Mutating a minibinder against a Gordonia beta-sandwich protein

The target is the LtfC/p132/Gp6 beta-sandwich domain-containing protein from Gordonia sp.

Target sequence: MAGHRPAHEALILSRGADFVHSWTIADLDPDLDPAVVARIEFARNPATTAAVITTWTASEITARTIAFRQESAVCDALPAGLRYRLMLTVPQTGDDLDICLAVGNVHRIQ

Starting binder sequence: DVVFLFIYKGGYVVAFDVEREADGLYRVNYYEVRRDGQVLRVRLDSPYTLERIEEIAERLLAILARSEAERLEQ

Predicted structure:
């Protein structure tokens, strides 16, 4: 099967708790281009237009993980009914490679 | 260790935490991209010349600037 499929999993938020989570990834190849950025984009129900309402930047990227830390106040302020995409940008010769690593609903637990 | 600091317009700072090696090389332990209290740290373990480090920093800025411009154009 050609191509990479994003993982389908819920992003879990707990009222009053920080969001602290890591995704496991394949080893990054520093010889290609070590200039990497990762982010979580939040949008309402998947409209075909990209209505991203907020974006969280990764706090740490290693060869094996992409980690996020977000303060509880920011997490609690997110509206209900969001979906998210975990995006990794890796520069390539002449252009960037944007990879969607995970998608899903934002699920709030009280 | 040694820190190389690159300051750019738009409030971006890229900081490389390195250890000096022979022949003009620096082993990058990690770099951080900092803006407005947000910090992204990327851990590496490879040697680079200073010229390559500067190039990495400029590529990071370009990625972030392009992403912001694309969002605003929609």
């Amino acid at each position: 099967m050609a191509g990479h499929r994003p993982a389908h999993e819920a992003l879990i938020l707990s009222r009053g708790a920080d969001f602290v989570h890591s995704w496991t990834i394949a080893d990054l190849d520093p010889d290609l281009d070590p200039a990497v950025v990762a982010r979580i984009e939040f949008a309402r129900n998947p409209a075909t237009t990209a209505a991203v309402i907020t974006t969280w930047t990764a706090s740490e990227i290693t060869a094996r993980t992409i980690a996020f830390r977000q303060e509880s106040a920011v997490c609690d302020a997110l509206p209900a009914g969001l979906r998210y995409r975990l995006m990794l940008t890796v520069p390539q010769t002449g252009d960037d490679l944007d990879i969607c690593l995970a998608v899903g609903n934002v699920h709030r637990i009280q | 260790d040694v820190v190389f600091l690159f300051i750019y317009k738009g409030g971006y700072v890229v900081a490389f935490d390195v250890e000096r090696e022979a022949d003009g090389l620096y082993r990058v332990n990690y770099y951080e991209v900092r803006r407005d209290g947000q910090v992204l740290r990327v851990r590496l373990d490879s040697p680079y010349t200073l010229e390559r480090i500067e190039e990495i920093a400029e590529r990071l800025l370009a990625i972030l600037a392009r992403s912001e411009a694309e969002r605003l154009e929609q």

All structures and binding effects described here come from computation rather than measurement.

How does R43N/L44E/L64D compare with the starting binder, the first reference? Binder Arg43 pairs its backbone with target Ile61 and touches Thr62, while Leu44 and Leu64 rest on target Pro34 and Val37, respectively.

Prediction: The mutant ranks worse, with no reliable binding pose. Placing acids against nonpolar residues may be costly, though no mutation can be singled out.

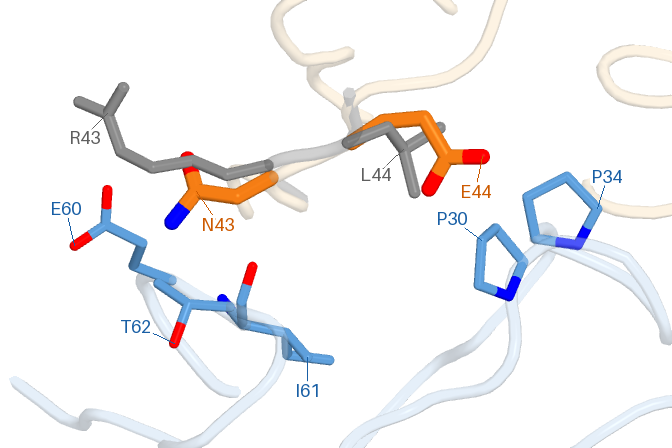
R43N/L44E is overlaid on the reference pose near target Pro34, Ile61 and Thr62, with old side chains gray, new ones orange and target residues blue. Dashes in these pictures mark polar contacts in a single prediction; the discussion ignores those that don't recur across predictions.

What does L40Y/R59F/R66A do? Binder strand residue Leu40 lies against target Val37 and Ala58 through Ile61. On the binder's helix, Arg59 and Arg66 form salt bridges to target Asp33 and Asp96, respectively.

Prediction: It is expected to hurt, and the complex becomes uncertain. Neither salt bridge is possible now, and tyrosine may crowd position 40.

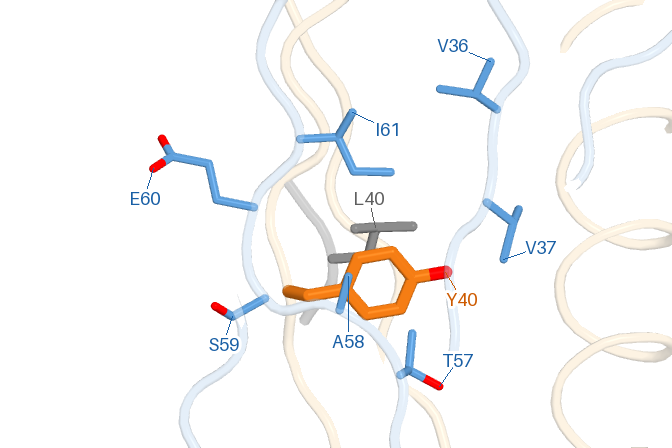
L40Y is overlaid on the reference pose beside target Val37 and Thr57 through Ile61.

What follows from I56V alone? Ile56, in the binder's helix, contacts Pro34 and Ala35 in a target loop.

Prediction: This is a predicted loss, without a dependable pose. Valine is one carbon smaller and may no longer fill the space against the loop.

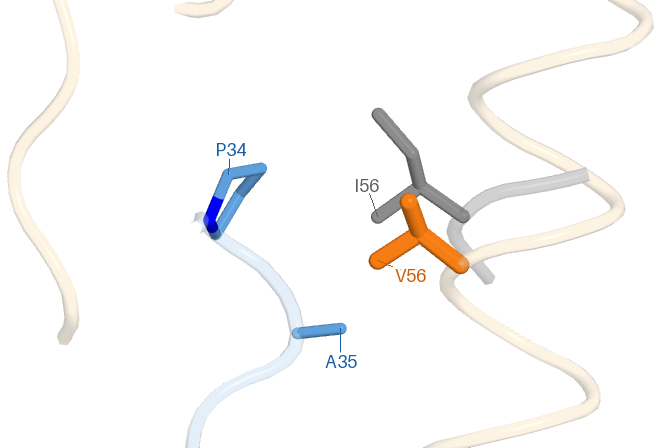
I56V is shown with target Pro34 and Ala35.

How does S46T/Y48Q/I63T fare? Binder Ser46 has no lasting target contact, Tyr48 leans on target Pro34, and Ile63 meets target Val37, Thr89 and Pro91.

Prediction: It ranks below the reference and cannot be placed with confidence. Giving up both an aromatic ring and a branched hydrocarbon plausibly weakens the packing.

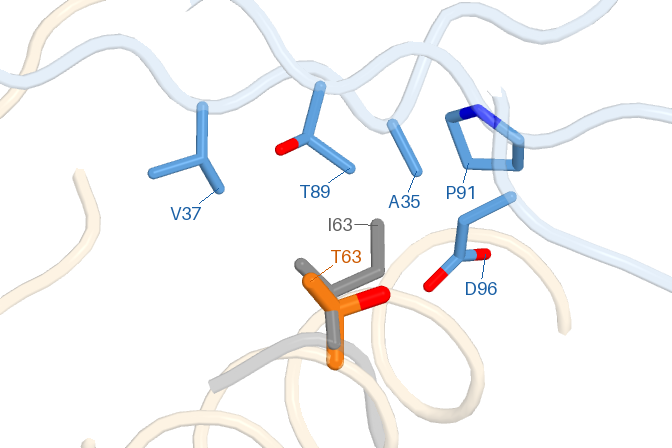
I63T is overlaid on the reference pose near target Val37, Thr89 and Pro91.

What about I63N, which changes only the helix residue touching target Val37, Thr89 and Pro91?

Prediction: The mutation is expected to reduce affinity, and no clear pose emerges. This largely nonpolar patch probably offers little to repay an amide for shedding its water.

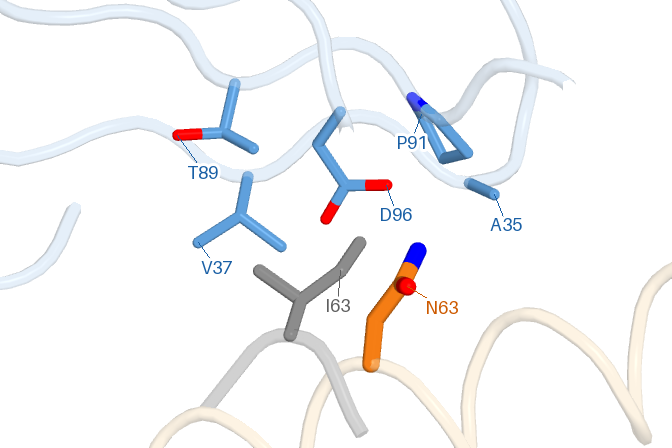
I63N is shown with target Val37, Thr89 and Pro91.

Where does R41K/Y48S/R66Y rank? Binder Arg41 makes backbone hydrogen bonds to target Ser59 and Ile61 and touches Glu60. Binder Tyr48 covers target Pro34, and Arg66 pairs with target Asp96.

Prediction: It ranks worse, its placement unresolved. Lysine can make the same backbone bonds, so the missing ring or salt bridge seems the likelier cause.

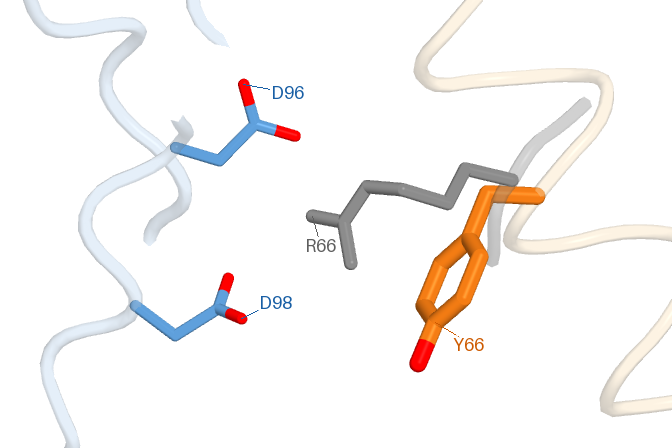
R66Y is overlaid on the reference pose near target Asp96 and Asp98.

What is the effect of V39K/R52Q/I63E? Binder Val39 only grazes target Ala58 and Ser59, as Arg52 does target Asp33 and Pro34. Binder Ile63 sits on target Val37, Thr89 and Pro91.

Prediction: The set is expected to hurt and gives no trustworthy pose. Glutamate would put negative charge on a nonpolar patch near target Asp96, although the other mutations may contribute.

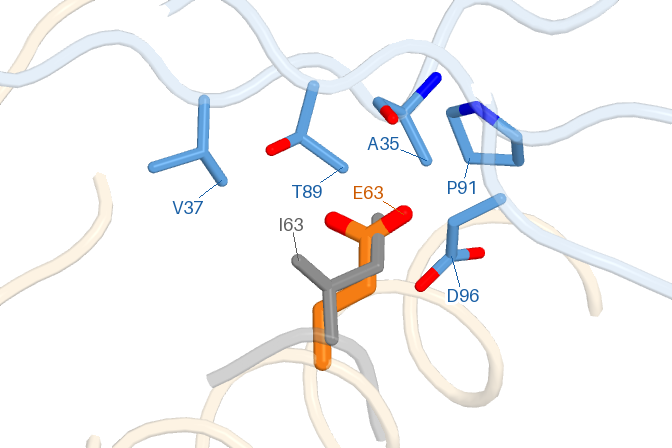
I63E is overlaid on the reference pose near target Val37, Thr89, Pro91 and Asp96.

How does L44N/R59K/L60M compare? Binder Leu44 touches target Pro34, Arg59 forms a salt bridge to target Asp33, and Leu60 rests on target Ala35.

Prediction: A loss is predicted, with the binding mode in doubt. All these residues face one target loop, and their combined replacement may loosen the fit around it.

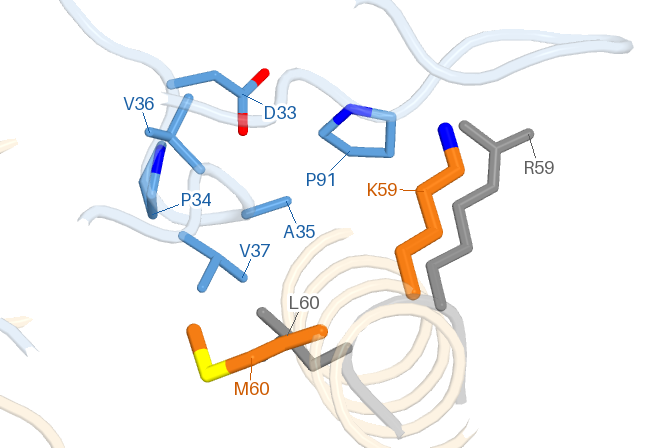
R59K/L60M is shown with target Asp33 through Val37 and Pro91.

What happens with S67Q? Ser67, in the binder's helix, makes no consistent contact with the target.

Prediction: This mutant ranks far better and becomes the reference. Gln67 hydrogen-bonds to target Thr89, presumably because its longer side chain spans a gap that serine cannot. Binder Arg59 also gains contact with target Ala35, while Ile63 trades target Pro91 for Asp96.

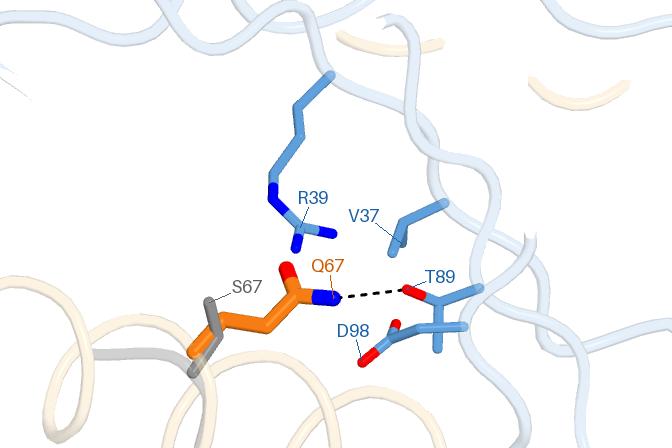
S67Q is shown with target Val37, Arg39, Thr89 and Asp98.

How does V39I/V42L/Y48F fare on this new reference? Binder Val39 brushes target Ala58 and Ser59, Val42 nestles against target Val36 and Ile61, and Tyr48 contacts target Pro34.

Prediction: The predicted loss is large, and no credible pose remains. The mutations are conservative, so shape may matter closely here, perhaps where Leu42 must fit valine's space.

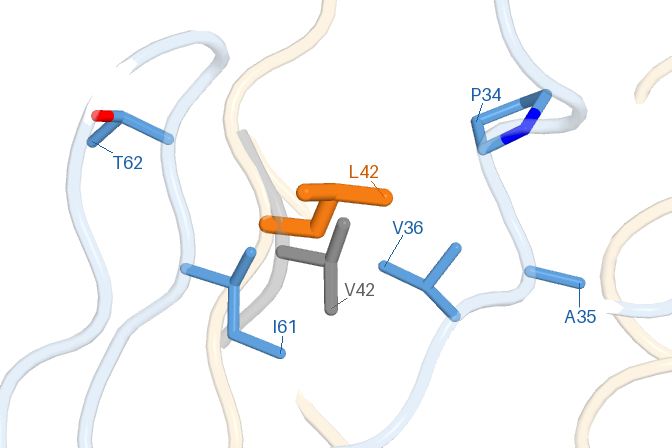
V42L is shown with target Pro34, Val36 and Ile61.

What does L40I/R59K/L64E do? Binder Leu40 contacts target Val37 and Ala58 through Ile61. Binder Arg59 pairs with target Asp33 and touches Ala35 and Pro91, while Leu64 just reaches target Val37.

Prediction: It is expected to reduce affinity sharply, leaving the pose undetermined. Altered branching at 40, a shorter base at 59 or an acid near target Val37 could each be responsible.

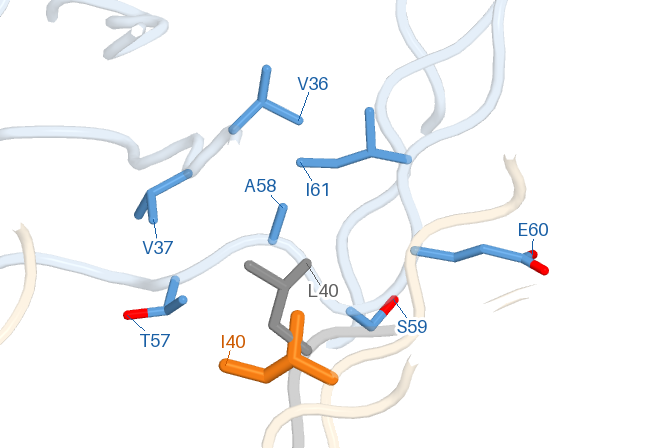
L40I is shown with target Val37 and Thr57 through Ile61.

What about L60F alone, at the helix position where leucine lies on target Ala35?

Prediction: The mutant ranks far worse and lacks a convincing pose. A rigid aromatic ring may disturb how the helix seats against the target loop.

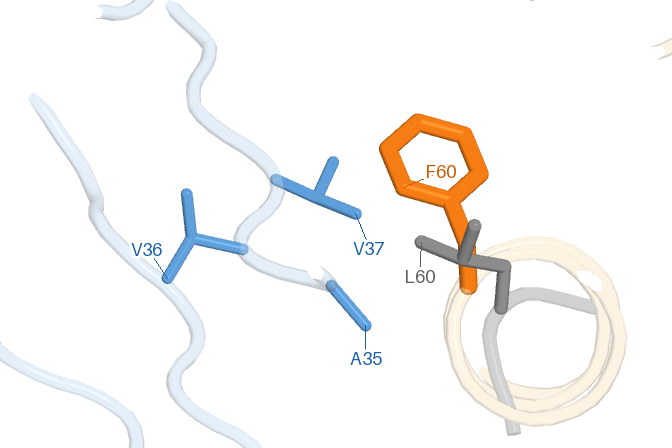
L60F is shown with target Ala35, Val36 and Val37.

Where does Y31W/Q38L/R59K rank? Binder Tyr31 hydrogen-bonds to the target backbone at Pro34 and Val36, and Gln38 skims target Thr57. Binder Arg59 has its salt bridge to target Asp33 and touches Ala35 and Pro91.

Prediction: It falls far below the reference. Trp31 bonds to Pro34 but not Val36, and Lys59 retains only the Pro91 contact. New packing appears, including Trp31 on target Pro34 and Ala35, Leu38 on Thr57 and Ile63 on Pro91, but apparently cannot offset the lost polar interactions.

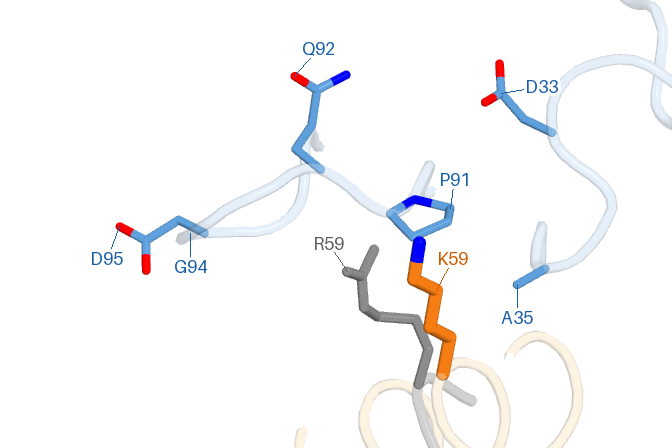
R59K is shown with target Asp33, Ala35 and Pro91.

What is the effect of L40M? Binder Leu40 lies across target Val37 and Ala58 through Ile61.

Prediction: It is expected to enhance affinity and is carried forward alongside S67Q. Met40 keeps target Val37 and Ala58 and reaches Thr57, giving up Ser59 through Ile61. Binder Ile63 gains packing on target Val37, and Gln67 on target Arg39. The flexible, unbranched methionine may let the surfaces settle together more comfortably.

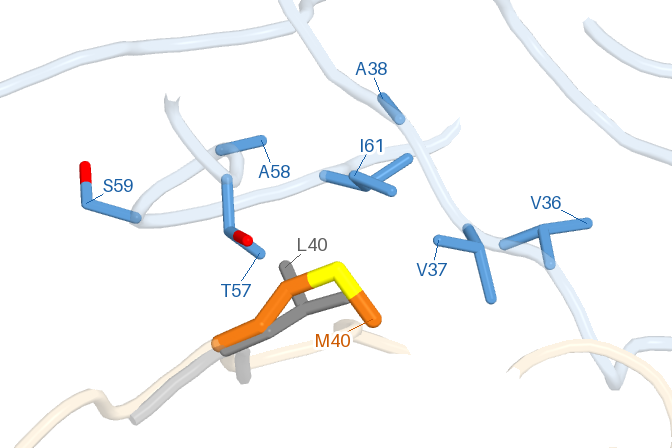
L40M is shown with target Val37, Thr57, Ala58, Ser59 and Ile61.

How does V39F/L60F/L64F compare? Binder Val39 lightly touches target Ala58 and Ser59, Leu60 meets target Ala35, and Leu64 meets target Val37.

Prediction: A large loss is predicted. Phe60 spreads over target Ala35 through Val37, Phe64 contacts Thr57, and Phe39 hardly reaches Ser59. Despite added packing elsewhere, binder Arg59 and Gln74 lose hydrogen bonds to the target backbone at Gln92 and Val52, respectively. The rings may displace the helix, consistent with L60F alone.

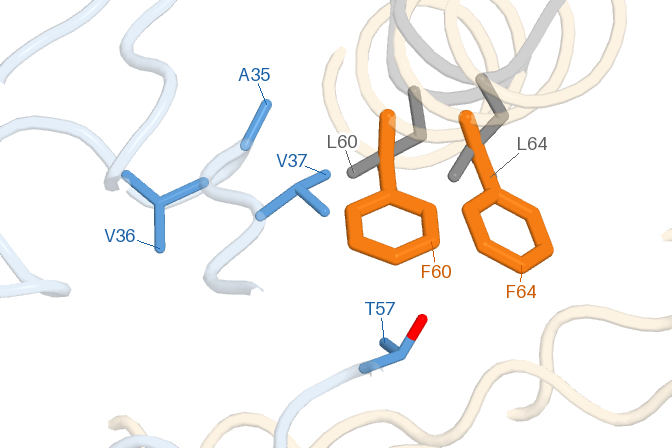
L60F/L64F is shown with target Ala35, Val36, Val37 and Thr57.

What follows from V3E/F4I/L64H? Val3 and Phe4, in the binder's first strand, have no steady hold on the target, while Leu64 rests on target Val37.

Prediction: The mutant ranks better and becomes the reference. His64 keeps the Val37 contact, and Glu3 and Ile4 remain off the interface. The contacts do not explain the gain, and no single mutation can take credit.

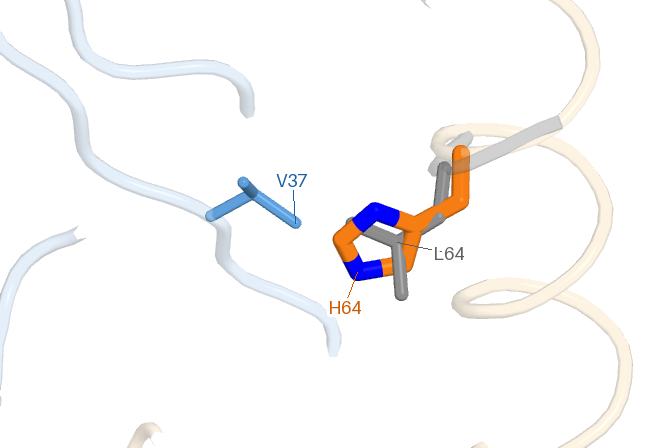
L64H is shown with target Val37.

The best design overall carries V3E/F4I/L40M/L64H/S67Q. It ranks far better than the start, and its interface is predicted with confidence.

Final binder sequence: DVEILFIYKGGYVVAFDVEREADGLYRVNYYEVRRDGQVMRVRLDSPYTLERIEEIAERLLAIHARQEAERLEQ

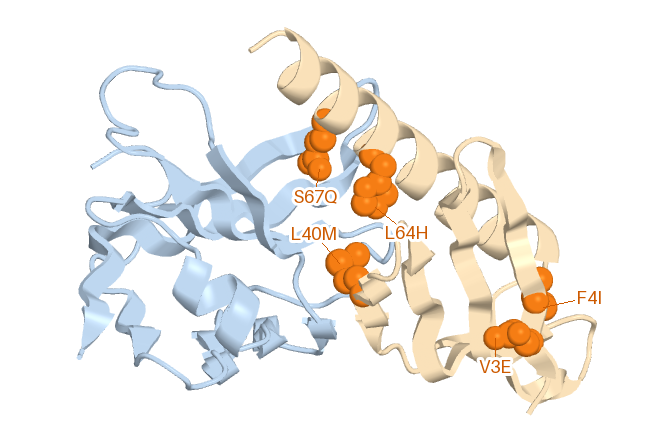
The final complex shows the target in pale blue, the binder in pale orange and the side chains that differ from the start as orange spheres.

For this target, the predictions favor a binder strand whose backbone, at Arg41 and Arg43, pairs with target Ser59 and Ile61. Beside it, flexible Met40 and compact Val42 cover target Val37 and Val36, respectively. The target's Pro34 and Ala35 call for nonpolar packing from binder Leu44, Tyr48, Ile56 and Leu60, while Tyr31 hydrogen-bonds to the nearby backbone. Binder Ile63 suits the patch at target Val37 and Thr89, and position 64 accepts leucine or histidine.

Long polar side chains complete the modelled interface. Glutamine at 67, the largest predicted gain, reaches target Thr89. In the final design, binder Arg43 pairs with target Glu60, Arg59 with Asp96, and Arg66 with Asp96 and Asp98.

The clearest changes to avoid, each a predicted loss by itself, are valine at 56, phenylalanine at 60 and asparagine at 63. Acids at 44, 63 or 64, lysine at 59 and removal of Arg66 also look unfavorable, but appear only alongside other mutations.